A glutamate on the face of a helix, flanked by lysines and close to a patch of leucines, is the most distinctive residue at this site on a NIPSNAP protein from Flavobacterium. The binder is a 118-residue nanobody. All structures and binding effects here come from computation, with nothing measured at the bench.

Target: MITCHLKYTIDPYLVSLFEQYGKLWIDLVNRFGGQHHGYFLPSEGANNIPYALFSFPSLAEYESYRKSILTDKECIEAFKLGEQSKCILSYEGTFLRPVLN

Starting nanobody: QVQLVESGGGLVQPGGSLRLSCVDSRSGSDPSIANWYRQAPGKERELVAALLTSGKTIYADSVKGRFTISRDNAKNTVYLQMRDLKPEDTAVYYCNLDLLFSDEPDPWGQGTQVTVSS

Folding the sequences together gives this model.
């Protein structure tokens, strides 16, 4: 099991567009064999730093996912929405080994 | 060659309605995202609404619940129905069809002016 932690910097005036973007990716990650744990939008503190967490059974399955989304129609649409809305200023991905009961 | 023509703008009082149209002269079935953008004086062009090929609709927070994007493929026309218009909706409105599998930039048309004032 490998977990990806995404930290975004977004435009605080475009939070609703970011929410809609995130909902697309929850469905897409799950369709490609991942488990999406959700998007976590700013509530208190900084107003433009949301997070997302999702997991894959292995790094090999994550790599397969990454290749598949480059040619998938719905994934291409989601990427284009991100570009067109300009809601995401930057992001940082970190791969983690989960410790669960 | 892509050519998009926007129409339906005008002067309207606050609370009024307008329906914008965007005619695509291309005859094709290529999948595309239909978009409406707007640009107010001194501001950057911003996404207002998008219609994905799945039929899902995306709206900027400032227009959600008041604007509706739709598409009539038989007429090669994209619509933006605007209701409960406010002075802050004053802008030039542009449509755009973003082809999913093309890297060619789509040209911007001249747009259609929407002015909301008393």
């Amino acid at each position: 099991m490998i977990t990806c932690h995404l930290k975004y910097t977004i435009d605080p005036y475009l939070v609703s567009l970011f929410e809609q973007y995130g909902k697309l990716w929850i469905d897409l990650v799950n369709r490609f064999g991942g488990q999406h744990h959700g998007y976590f939008l700013p509530s208190e503190g900084a107003n433009n730093i949301p997070y997302a967490l999702f997991s894959f059974p292995s790094l090999a399955e994550y790599e397969s996912y990454r290749k598949s989304i480059l040619t998938d129609k719905e994934c291409i649409e989601a990427f284009k929405l991100g570009e067109q809305s300009k809601c995401i200023l930057s992001y940082e991905g970190t791969f983690l080994r989960p410790v669960l009961n | 060659q892509v050519q998009l023509v926007e129409s339906g703008g005008g002067l309207v009082q606050p609370g009024g309605s307008l329906r914008l149209s965007c005619v695509d002269s291309r005859s094709g079935s290529d999948p595309s995202i239909a978009n409406w953008y707007r640009q107010a004086p001194g501001k950057e062009r911003e996404l207002v609404a998008a219609l994905l090929t799945s039929g899902k609709t995306i709206y900027a927070d400032s227009v959600k619940g008041r604007f509706t994007i739709s598409r009539d493929n038989a007429k090669n026309t994209v619509y933006l129905q605007m209701r409960d218009l406010k002075p802050e909706d004053t802008a030039v409105y542009y449509c755009n069809l973003d082809l999913l599998f093309s890297d060619e930039p789509d040209p911007w048309g001249q747009g259609t002016q929407v002015t909301v004032s008393s």

Numbering is sequential along each chain, with no antibody scheme. The glutamate is the target's E77, the lysines are K73 and K80, and the leucines are L24 and L81. Every mutation is in the nanobody, and each trial is compared with the current lead, initially the starting sequence.

Trial 1 combines S29→F, I58→V and D98→A, and is predicted to diminish binding. The variant has no reliable placement, so only its old contacts are known. I58 in CDR2 lies against the target's Q20 and L81, D98 in CDR3 forms a salt bridge with K80 and a hydrogen bond to Q84, and S29 has no steady partner. Alanine cannot make those polar bonds, but the mutations cannot be judged separately.

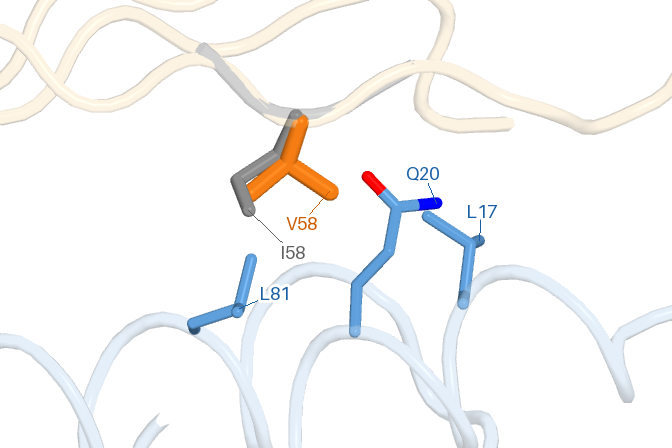
I58→V overlaid on the lead's pose near L17, Q20 and L81, with the old side chain gray, the new one orange and target residues blue. Dashes in these pictures mark polar contacts in a single prediction; the discussion ignores those that don't recur across predictions.

Trial 2 pairs I58→V with Y59→S, which is also expected to diminish binding. Again the pose is uncertain. Y59 bonds to the target's Q20 through its backbone, which serine could in principle do too. Valine is shorter than isoleucine and may reach L81 less well.

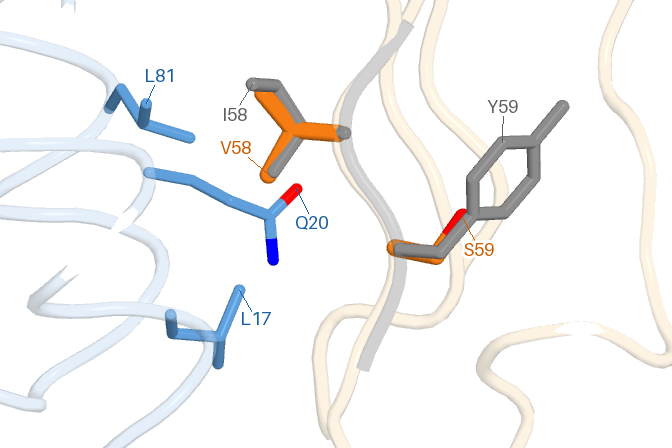
I58→V and Y59→S beside the target's L17, Q20 and L81.

With T53→K and S102→F in trial 3, predicted binding diminishes. No dependable complex emerges. In the lead, T53 hydrogen-bonds to the target's E77 through both backbone and side chain, while S102 only grazes K80. Lysine might seem a good partner for glutamate, but it removes the short hydroxyl and puts positive charge near the target's K73.

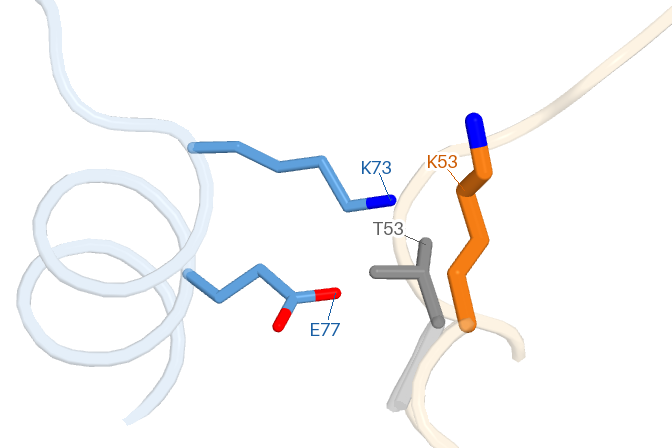
T53→K overlaid on the lead's pose, with the target's K73 and E77.

Trial 4, L52→Q plus L100→F, is predicted to diminish binding. The model cannot settle on a pose. L52 normally meets the target's L24, and L100 rests along K73, E77 and K80. Glutamine makes a hydrophobic contact polar and phenylalanine adds bulk, so either could be responsible.

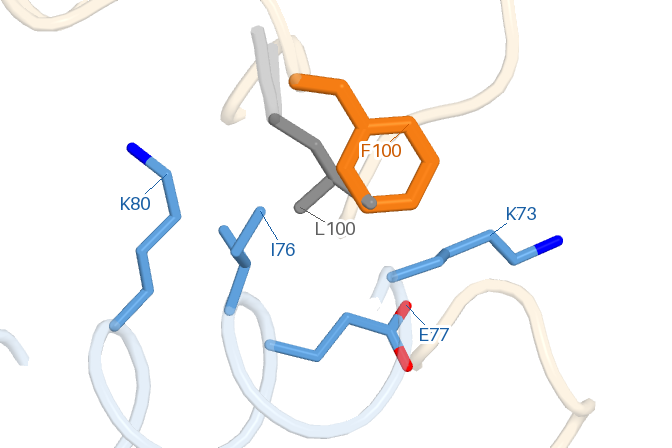
L100→F overlaid on the lead's pose among the target's K73, I76, E77 and K80.

Trial 5 brings together I58→F, Y59→V and D98→A, and is predicted to boost binding greatly. F58 keeps the target's Q20 and L81 and also reaches L24, while V59 preserves the backbone bond to Q20. A98 gives up the salt bridge and hydrogen bond, but other nanobody residues step in: N35 bonds to Q84, the L99 backbone bonds to K80, and L100 reaches I76. Removing the aspartate may let the surfaces settle differently, though no mutation is isolated. All three carry forward in the current lead.

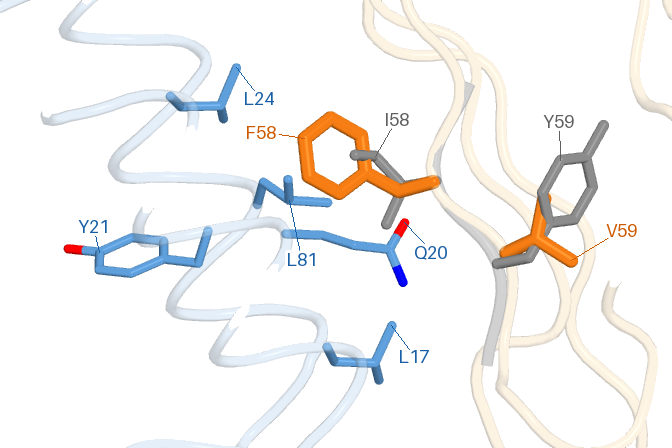
I58→F and Y59→V with the target's L17, Q20, Y21, L24 and L81.

In trial 6, A34→E and F101→Y boost predicted binding. Position 34 has no steady target contact before or after, and Y101 lies against the target's K73 and I76 just as phenylalanine does. The gains are elsewhere: the nanobody's I33 reaches L81, and its framework D61 touches L14 and bonds to the V15 backbone. The contacts do not show how the mutations bring this about. Both join the current lead.

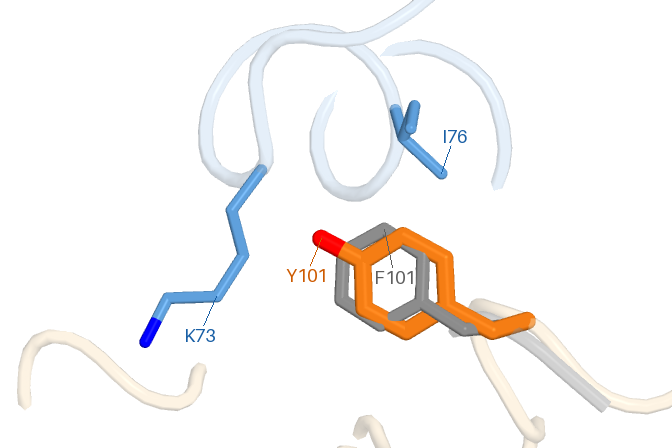
F101→Y next to the target's K73 and I76.

Trial 7 tests L52→R with A98→F, and the prediction is sharply diminished binding. No trustworthy pose is found. L52 by now sits against the target's L24, E77 and L81, a largely greasy spot that probably suits arginine poorly. A98 only brushes Q84, and a ring there may crowd the interface.

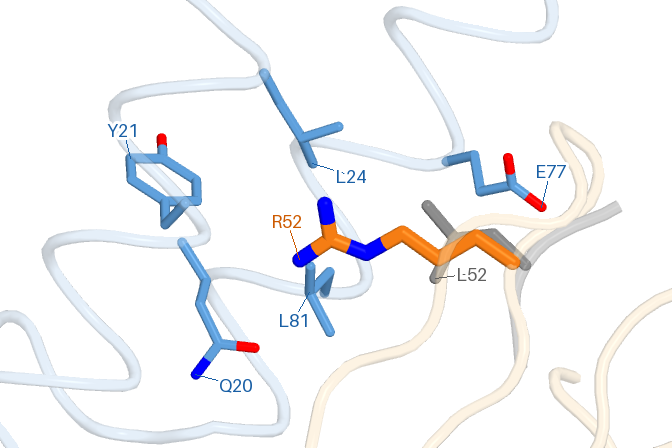
L52→R overlaid on the lead's pose, with the target's Q20, Y21, L24, E77 and L81.

L52→I and T53→Y, in trial 8, are predicted to diminish binding. I52 retains the target's E77 and L81 but loses L24, suggesting that shape matters as well as hydrophobicity. Y53 leans on K73 and keeps the backbone bond to E77, but threonine's side-chain bond and packing with that glutamate are gone.

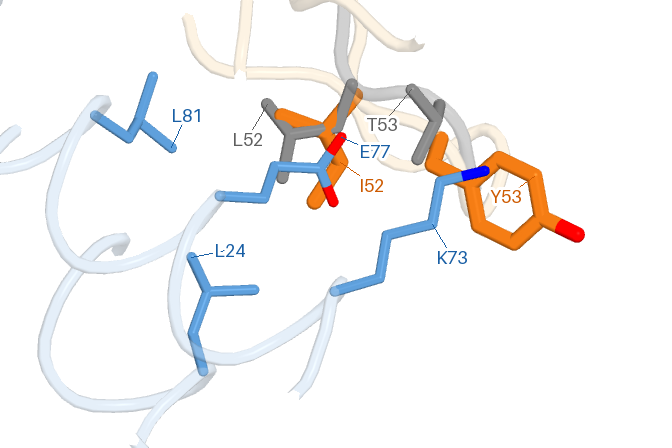
L52→I and T53→Y facing the target's L24, K73, E77 and L81.

Trial 9 makes K56→G, F58→I and Y101→I, which together diminish computed binding by a wide margin. Each removes something. G56 loses the salt bridge to the target's D27, I58 no longer reaches L24, and I101 has no steady contact where the ring covered K73 and I76. The cost of each is unresolved.

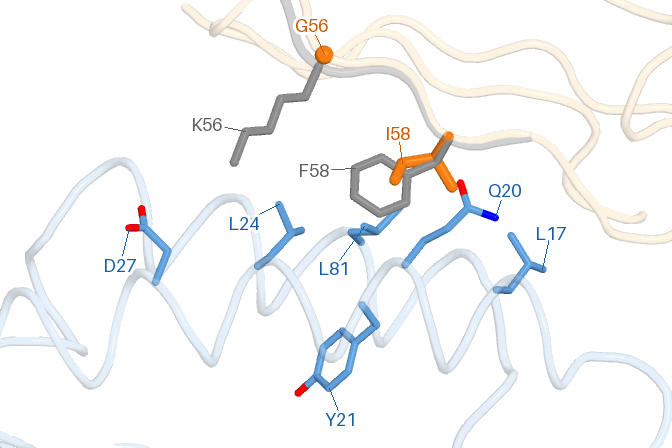
F58→I and K56→G with the target's L17, Q20, Y21, L24, D27 and L81.

For T53→L and F58→S in trial 10, binding is expected to diminish severely. The variant's position is too uncertain to read. Leucine has no hydroxyl to offer the target's E77, and serine is probably too small and polar to cover Q20, L24 and L81.

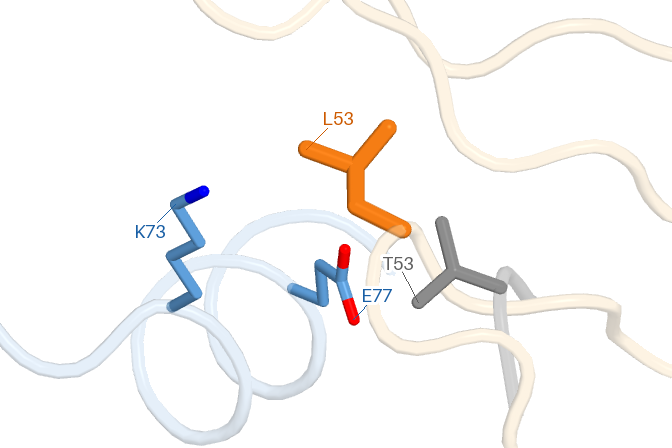
T53→L beside the target's K73 and E77.

Trial 11 introduces T57→L and L100→P and is predicted to diminish binding strongly. Position 57 only skims the target's Q20 either way. P100 keeps I76 but loses E77 and K80, and the nanobody also loses the L99 backbone bond to K80, the I33 contact with L81 and the L52 contact with E77. Proline may be reshaping CDR3. New contacts with K80, from A98 and a D106 salt bridge, apparently do not compensate.

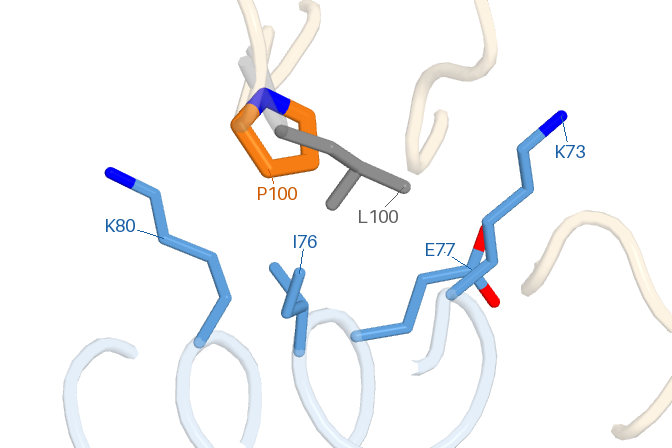
L100→P among the target's K73, I76, E77 and K80.

Trial 12, I33→P with F58→L, leaves predicted binding essentially unchanged. P33 keeps the target's E77 but loses K80 and L81, and L58 loses L24. The nanobody's L47 and L52 also slip off Q84 and E77, respectively. In exchange, its P31 backbone bonds to K73, A98 meets K80, and D106 forms a salt bridge with K80. The trade seems even, and the current lead stays.

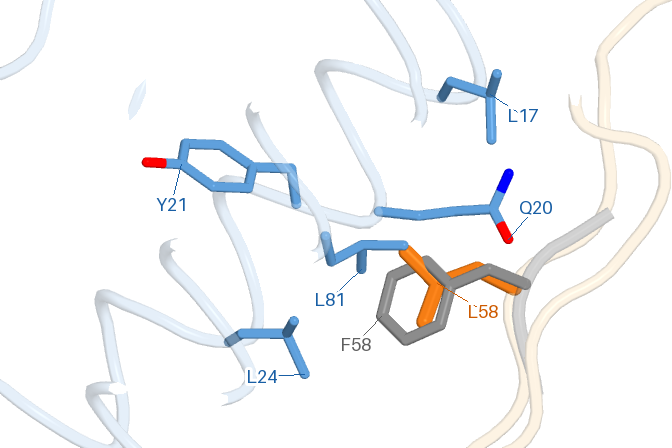
F58→L with the target's L17, Q20, Y21, L24 and L81.

S32→R and L100→F make up trial 13, where modelled binding diminishes steeply. R32 hardly reaches the target's E77, like the serine before it, and F100 touches the same I76, E77 and K80 as leucine. However, the L99 backbone bond to K80 and the L47 contact with Q84 disappear. The larger side chains may be nudging the nanobody out of place.

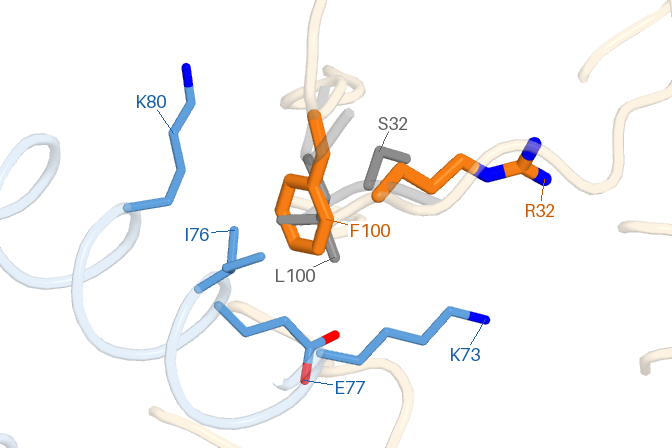
L100→F and S32→R near the target's K73, I76, E77 and K80.

Trial 14 combines S32→A with F58→I and is predicted to boost binding. The contacts do not explain it: A32 drops a marginal touch on the target's E77, and I58 keeps Q20 and L81 while losing L24. The ring at 58 is evidently dispensable here, which suggests that trial 9 suffered mainly from its other mutations. Both changes enter the current lead.

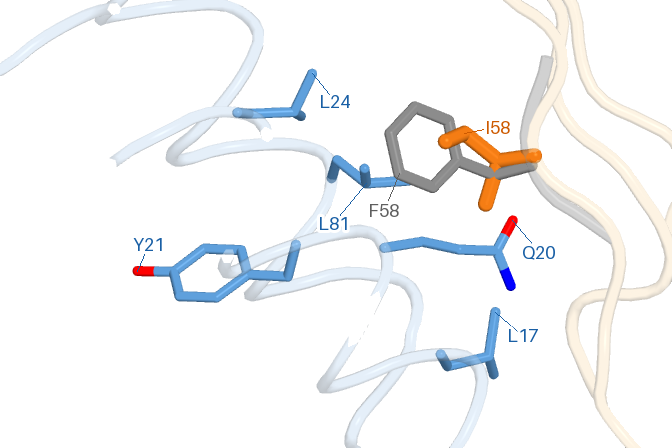
F58→I against the target's L17, Q20, Y21, L24 and L81.

In trial 15, L52→R and L99→E are expected to diminish binding heavily. No credible complex is obtained. Arginine again replaces the leucine lying on the target's L24 and E77. L99 bonds to K80 through its backbone, so a glutamate there need not point toward the lysine at all.

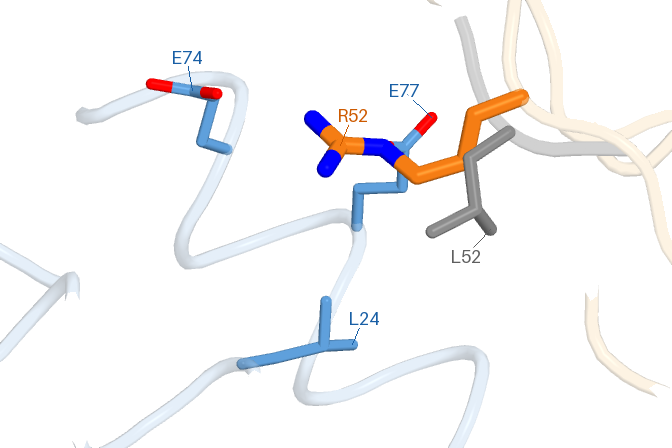
L52→R overlaid on the lead's pose, with the target's L24, E74 and E77.

Trial 16 applies N35→Q, L52→H and I58→Y, for greatly diminished predicted binding. The pose is again unresolved. Glutamine may overshoot the bond N35 makes to the target's Q84, while histidine and tyrosine bring polar groups toward L24 and L81.

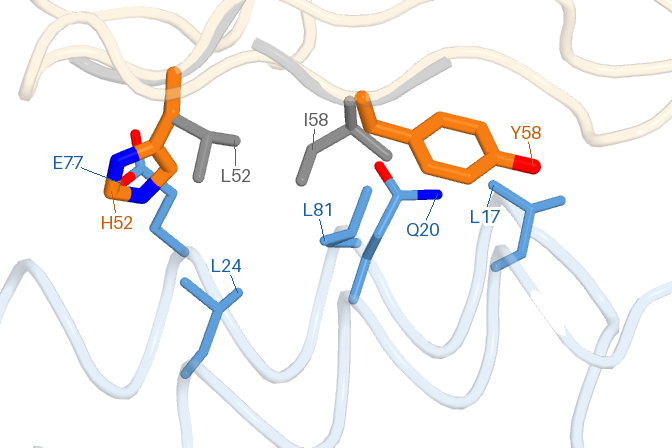
L52→H and I58→Y overlaid on the lead's pose, with the target's L17, Q20, L24, E77 and L81.

T53→R with L100→M, in trial 17, is predicted to diminish binding drastically. This variant also lacks a reliable placement. Arginine removes the threonine hydroxyl that bonds to the target's E77, and flexible methionine may fit less snugly than leucine along K73, I76, E77 and K80.

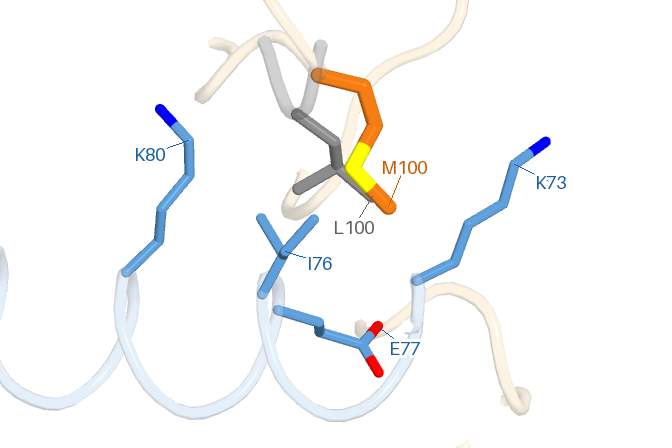
L100→M beside the target's K73, I76, E77 and K80.

The best design overall is the one from trial 14. It carries S32→A, A34→E, Y59→V, D98→A and F101→Y, with position 58 back at isoleucine. It is predicted to bind far better than the start, and its interface is modelled with confidence.

Final nanobody: QVQLVESGGGLVQPGGSLRLSCVDSRSGSDPAIENWYRQAPGKERELVAALLTSGKTIVADSVKGRFTISRDNAKNTVYLQMRDLKPEDTAVYYCNLALLYSDEPDPWGQGTQVTVSS

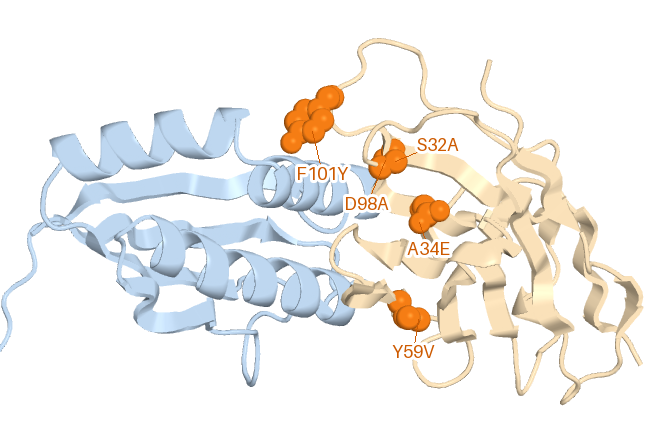
The final complex, with the target pale blue, the nanobody pale orange and the side chains that differ from the start as orange spheres.

For this target, the predictions favor compact hydrophobic side chains supported by short hydrogen bonds. In CDR2, that means leucine at 52 against the target's L24 and E77, threonine at 53 bonding to E77, and isoleucine, leucine or phenylalanine at 58 over Q20 and L81. In CDR3, it means a small residue at 98, leucine at 100 along the helix from K73 to K80, and an aromatic ring at 101 over K73 and I76. The nanobody's I33 adds packing, N35 bonds to Q84, and the backbones of 59 and 99 hold Q20 and K80. Its framework contributes too, with L47 on Q84 and S85, and D61 and K64 bonding around S16.

The predictions disfavor polar or charged residues at 52, larger replacements for T53, valine or serine at 58, and swaps of L100, although each was tested only alongside other mutations. Charge matching alone looks a poor guide, since no design that adds lysine or arginine near the target's E77 improves on its lead.